How does an antibody grip a surface where negative charges sit right beside exposed hydrophobic side chains? This site on a cysteine-rich CPCC family protein from Bacillales poses that problem. Its carboxylates are costly to pull out of water, while its nonpolar groups are better off covered.

Target sequence: MCARYTCPVCGYDGLEEPTYYENFAGSNEICACCGFEFGVDDFDCDTFEHEGLTEREIVEESHRIWREKWINDHFELFDVSAFPKEKKNGRFLKEAGAIKQLNRIKKEGL

Starting antibody Fv: VH: QVQLVQSGAEVKKPGASVKVSCKASGYTFTDFGIHWVRQAPGQGLEWMGYIRILGGITKYNEKFKGKATMTSDTSASTAYMELSSLRSDDTAVYYCARNRKHGYFSFAYWGQGTTVTVSS VL: DIVMTQSPSTLSASVGDRVTITCKASQSIFSRLAWYQQKPGKAPKLLISDASTLQSGVPSRFSGSGSGTEFTLTISSLQPDDFATYFCQQGAKLPLTFGQGTKLEIK

All structures and binding effects here come from computation, and none has been measured in an experiment. Binder residues carry H: or L: for the heavy or light chain and are numbered sequentially along each, while target residues have no prefix. Each design is compared with the parent sequence, the best one so far.

## Design 1: H:G103S

Can serine stand in for a glycine in CDR-H3?

Result: Predicted binding is about the same, and the parent sequence stays. The backbone of H:Gly103 hydrogen bonds to Asn28 and the Gly26 backbone, whereas serine only grazes both. Those bonds appear dispensable.

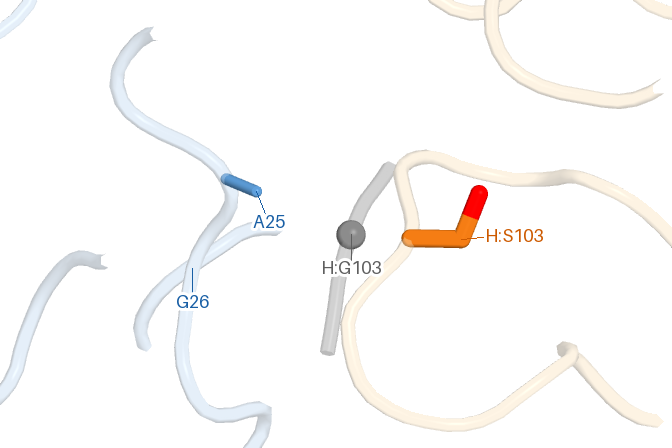
H:G103S beside Ala25 and Gly26, with the old side chain gray, the new one orange and target residues blue. The close-ups each come from a single predicted structure, whose polar contacts are dashed; the text goes by what most predictions agree on, which may be fewer bonds.

## Design 2: H:R52P + L:F30M

What happens with proline in CDR-H2 and methionine in CDR-L1?

Result: The pair is predicted to bind far worse. H:Arg52 forms salt bridges with Glu37 and Asp41, lies against Ile30 and hydrogen bonds to the Gly35 backbone. L:Phe30 covers Phe43, Thr54, Glu55 and Ile58. Proline cannot supply arginine's charge, but the variant has no reliable modelled placement, and either replacement could be responsible.

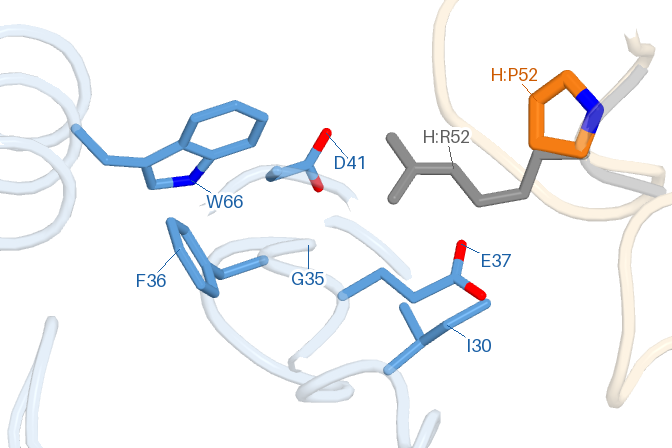
H:R52P overlaid on the parent's pose, near Ile30, Gly35, Glu37 and Asp41.

## Design 3: H:H102S + L:F30K

Can two rings give way to serine and lysine?

Result: The calculation strongly disfavors this design. H:His102, in CDR-H3, rests against Tyr21 and Ser27, hydrogen bonds to Glu17 and reaches Asn28 through its backbone. How the variant would sit is uncertain, though removing both rings plausibly costs packing at two separate patches.

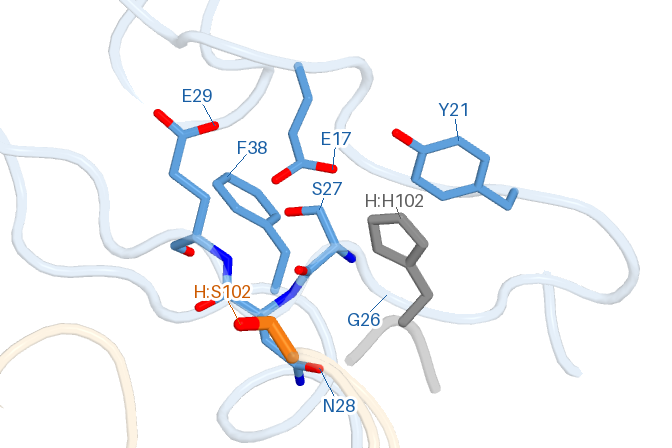
H:H102S superimposed on the parent's pose, with Glu17, Tyr21, Ser27 and Asn28.

## Design 4: H:H102F

Does phenylalanine suit the place of H:His102?

Result: This single replacement is predicted to diminish binding sharply. No trustworthy bound arrangement emerges. Phenylalanine keeps a ring to offer Tyr21, but it is larger and lacks hydrogen-bonding nitrogens, suggesting that histidine's size or polarity matters here.

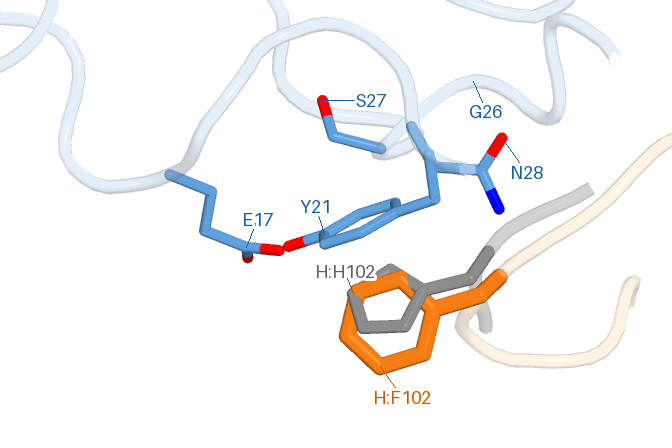
H:H102F among Glu17, Tyr21, Ser27 and Asn28.

## Design 5: H:F105L

What if a CDR-H3 phenylalanine becomes leucine?

Result: The replacement is expected to help, and it joins the parent sequence. Both side chains lean on Val40. Nearby, H:Asn99 gains a hydrogen bond to Asn28 as H:Gly103 loses its own, and H:Tyr104 loses its packing with Phe24. The smaller leucine may let the loop settle differently while still covering the valine.

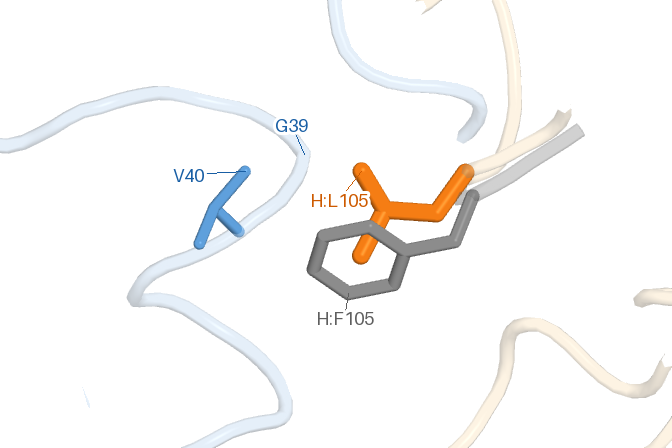
H:F105L next to Gly39 and Val40.

## Design 6: H:H102V + L:R32K

How do valine in CDR-H3 and lysine in CDR-L1 fare together?

Result: This is a much poorer predicted binder, with no dependable pose. In the parent, H:His102 meets Glu17, Tyr21 and Ser27. L:Arg32 pairs with Glu55, touches Phe43 and hydrogen bonds to the Phe24 backbone. Lysine keeps the charge without arginine's flat, multi-donor tip, but losing the histidine could alone explain the drop.

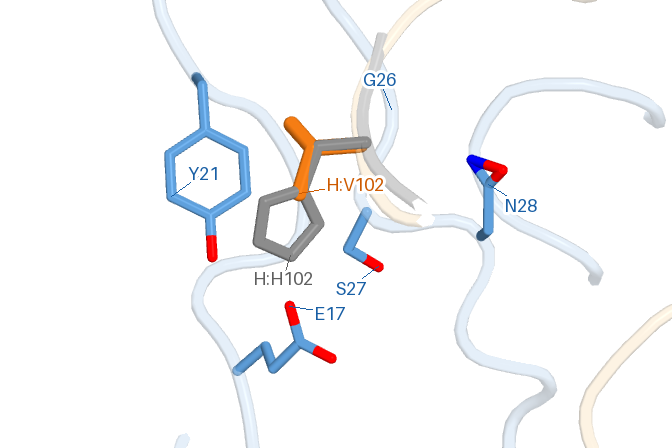
H:H102V with Glu17, Tyr21, Ser27 and Asn28.

## Design 7: H:Y104H + L:L94F

What comes of a smaller ring in CDR-H3 and a new ring in CDR-L3?

Result: The calculation favors the pair, and both carry forward. H:His104 stays against Ala25, here without tyrosine's hydrogen bond to the Asn23 backbone. L:Phe94 keeps leucine's contact with Asp44 and also reaches Val40.

Elsewhere, H:Lys59 trades its Asp41 salt bridge for one with Asp46, the H:His102 backbone takes over from H:Asn99 in bonding to Asn28, and H:Tyr50 loses its bond to Glu37. Fuller burial of Val40 is a plausible benefit, but neither replacement is tested alone.

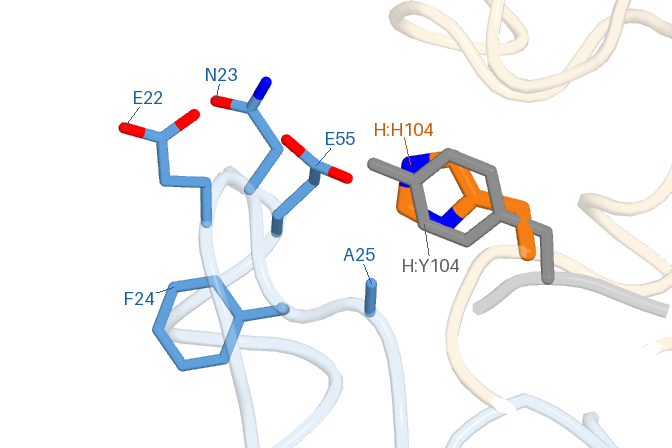
H:Y104H alongside Asn23, Phe24 and Ala25.

## Design 8: L:F30I

Can isoleucine do the job of the CDR-L1 phenylalanine?

Result: It is predicted to bind worse. Isoleucine still meets Glu55 and Ile58 on the target's helix but misses Thr54. L:Arg32 loses its bond to the Phe24 backbone, while H:His104 gains one there and leaves Ala25. A broad ring seems to cover this patch better than a short, branched chain.

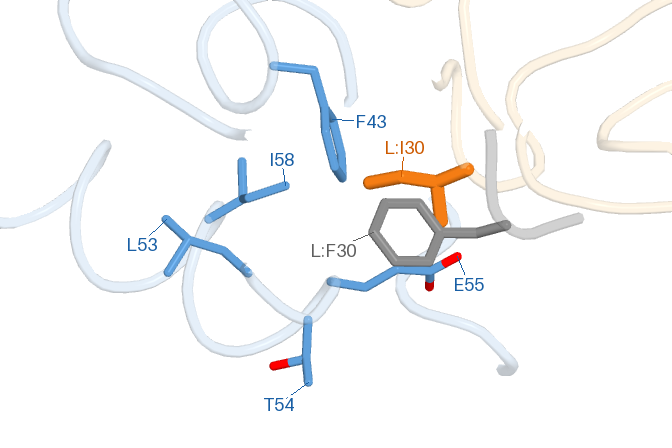
L:F30I facing Phe43, Thr54, Glu55 and Ile58.

## Design 9: H:N99Y

What does a tyrosine do at the base of CDR-H3?

Result: It is predicted to boost binding and enters the parent sequence. By now H:Asn99 only brushes Asn28, whereas tyrosine packs against it and hydrogen bonds to Glu37. That added reach apparently outweighs two lost hydrogen bonds, from H:His102 to Glu17 and from H:Gly103 to Gly26.

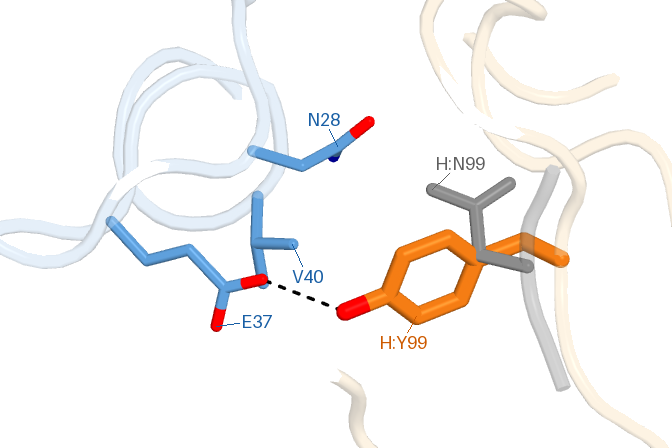
H:N99Y near Asn28, Glu37 and Val40.

## Design 10: H:R52K + L:F30K

Do lysines in CDR-H2 and CDR-L1 suit this acidic target?

Result: Together they are expected to hurt badly, and the complex cannot be modelled with confidence. Lysine may span Glu37 and Asp41 less well than H:Arg52, and it lacks the ring that L:Phe30 lays against Phe43 and Ile58. The effects cannot be separated, but extra positive charge is evidently not enough.

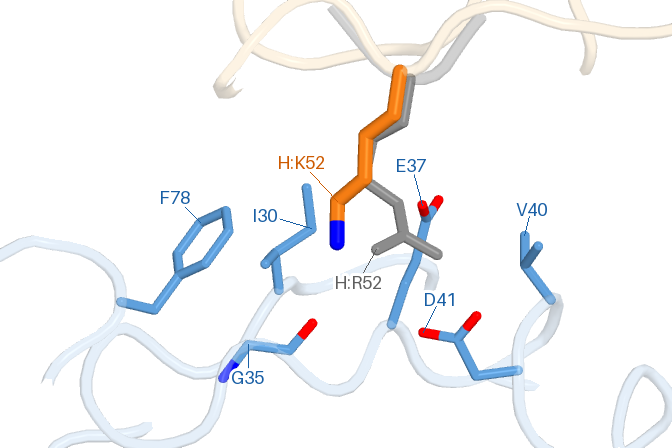
H:R52K placed on the parent's pose, beside Ile30, Glu37 and Asp41.

## Design 11: L:F94D

What if the CDR-L3 phenylalanine becomes aspartate?

Result: The design is a poorer predicted binder. Packing against Val40 and Asp44 gives way to a carboxylate close to Asp44, and H:Tyr50 also loses Val40. Repulsion and an uncovered hydrophobic patch probably both contribute, even though H:His102 regains its Glu17 bond.

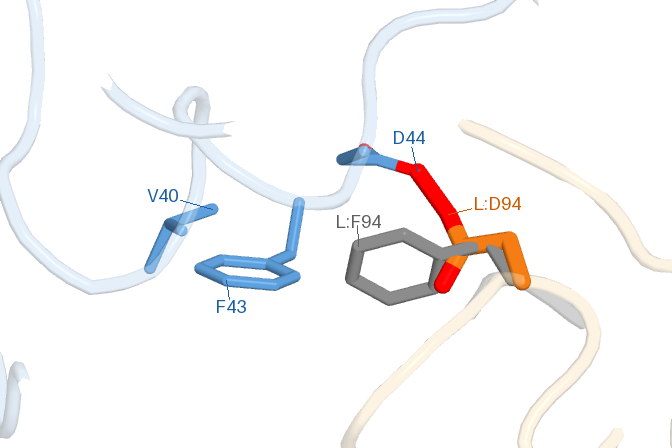
L:F94D with Val40, Phe43 and Asp44.

## Design 12: H:K59A

How does trimming a CDR-H2 lysine to alanine play out?

Result: The replacement is disfavored by the calculation. H:Lys59 lies along Asp44 and forms a salt bridge with it, while alanine makes no lasting contact. H:Tyr50 again slips off Val40. The lysine's length and charge both seem useful.

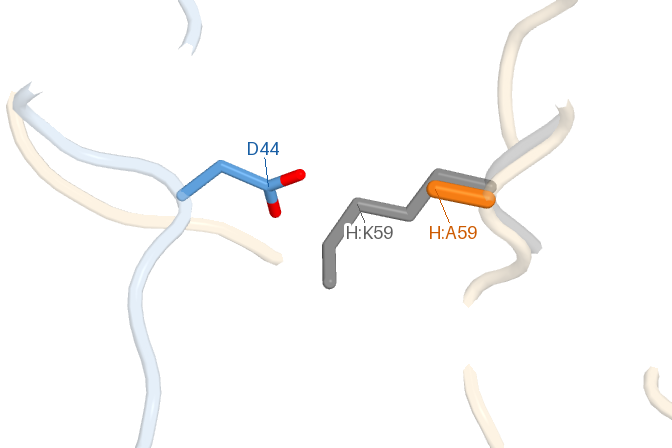
H:K59A opposite Asp44.

## Design 13: H:G33S + L:A92S

Do serines in CDR-H1 and CDR-L3 make a difference?

Result: Predicted binding hardly moves, so neither is kept. H:Ser33 just reaches Glu37, where glycine has no steady partner, and L:Ser92 skims Phe43 as alanine does. H:His102 recovers its Glu17 bond, but neither new hydroxyl forms a hydrogen bond to the target.

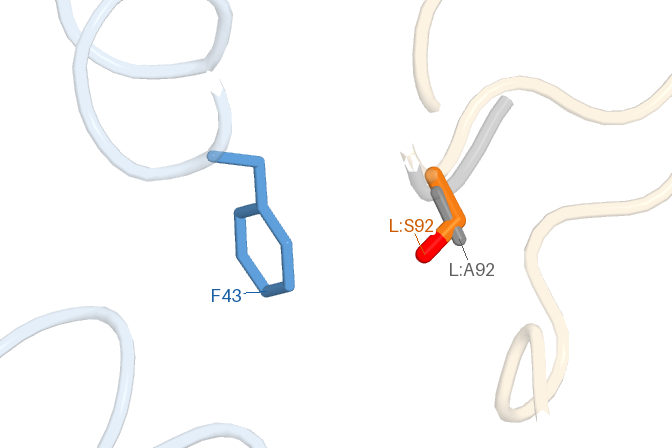
L:A92S next to Phe43.

## Design 14: H:F32V

Can valine replace a phenylalanine in CDR-H1?

Result: The calculation has no clear preference, and the parent sequence stands. H:Phe32 makes only glancing contact with Asn28, so valine presumably gives up little by losing it. The bond from H:His102 to Glu17 returns here too.

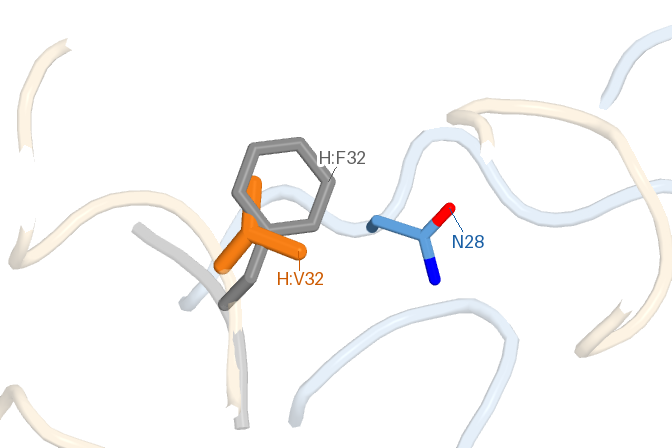
H:F32V near Asn28.

## Design 15: H:K101Y

What about tyrosine for the lysine in CDR-H3?

Result: This replacement is expected to hurt. H:Lys101 forms a salt bridge with Glu17 and hydrogen bonds to the Ser27 backbone. Tyrosine offers only a hydrogen bond to Glu17, and its neutral hydroxyl is probably a weaker partner for that carboxylate.

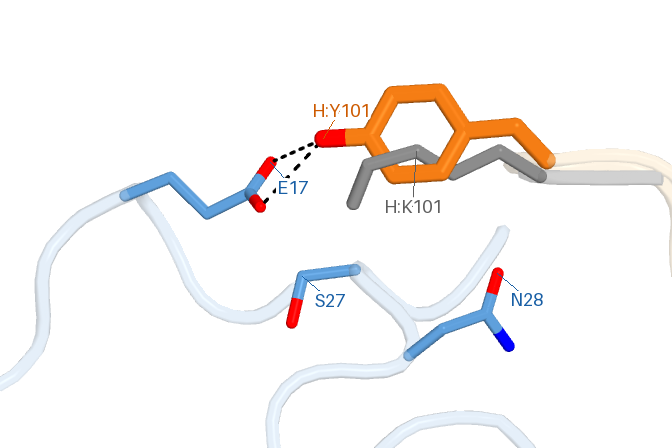
H:K101Y beside Glu17, Ser27 and Asn28.

## Design 16: H:I57V + H:R100L

What follows from a shorter side chain in CDR-H2 and one less charge in CDR-H3?

Result: Computed binding is essentially unchanged, and neither replacement is retained. H:Val57 loses isoleucine's faint contact with Phe78, H:Leu100 grazes Asn28 just as arginine does, and H:His102 again bonds to Glu17. H:Arg100 has no salt bridge with the target, which may be why its charge seems expendable.

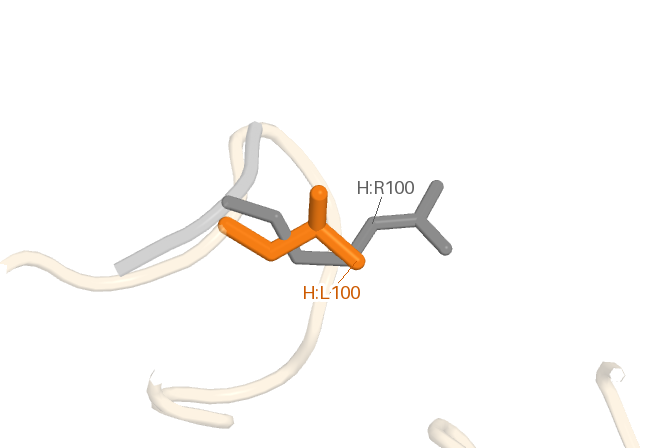
H:R100L, with no target residue close enough to draw.

## What this target wants

The best design overall is Design 9, which carries H:N99Y + H:Y104H + H:F105L + L:L94F. It is predicted to bind far better than the start, and its interface is modelled with confidence.

Final sequence: VH: QVQLVQSGAEVKKPGASVKVSCKASGYTFTDFGIHWVRQAPGQGLEWMGYIRILGGITKYNEKFKGKATMTSDTSASTAYMELSSLRSDDTAVYYCARYRKHGHLSFAYWGQGTTVTVSS VL: DIVMTQSPSTLSASVGDRVTITCKASQSIFSRLAWYQQKPGKAPKLLISDASTLQSGVPSRFSGSGSGTEFTLTISSLQPDDFATYFCQQGAKFPLTFGQGTKLEIK

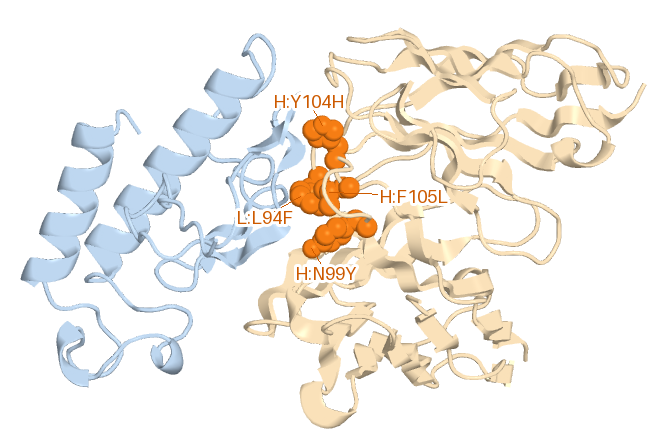
The whole final complex, with the target pale blue, the binder pale orange and side chains that differ from the start as orange spheres.

The predictions favor positive charges that each meet an acidic partner: H:Lys59 with Asp44, H:Lys101 with Glu17, H:Arg52 with Glu37 and Asp41, and L:Arg32 with Glu55. The case for the lysines is more direct, since these arginines change only alongside other residues.

Around those charges, they favor fitted hydrophobic cover. That means aromatic rings at L:Phe30, over Phe43 and the helix, and at L:Phe94, over Val40, with leucine preferred to phenylalanine at H:105. H:Tyr50 on Val40 and H:Leu54 on Ile30 and Phe78 add packing, though neither is varied. Near Asn28, the preference is for polar rings: the compact H:His102, and H:Tyr99 with its reach to Glu37.

The calculations argue against replacing H:His102, giving up either of those light-chain rings, placing an acid beside Asp44, or removing a lysine that pairs with a carboxylate.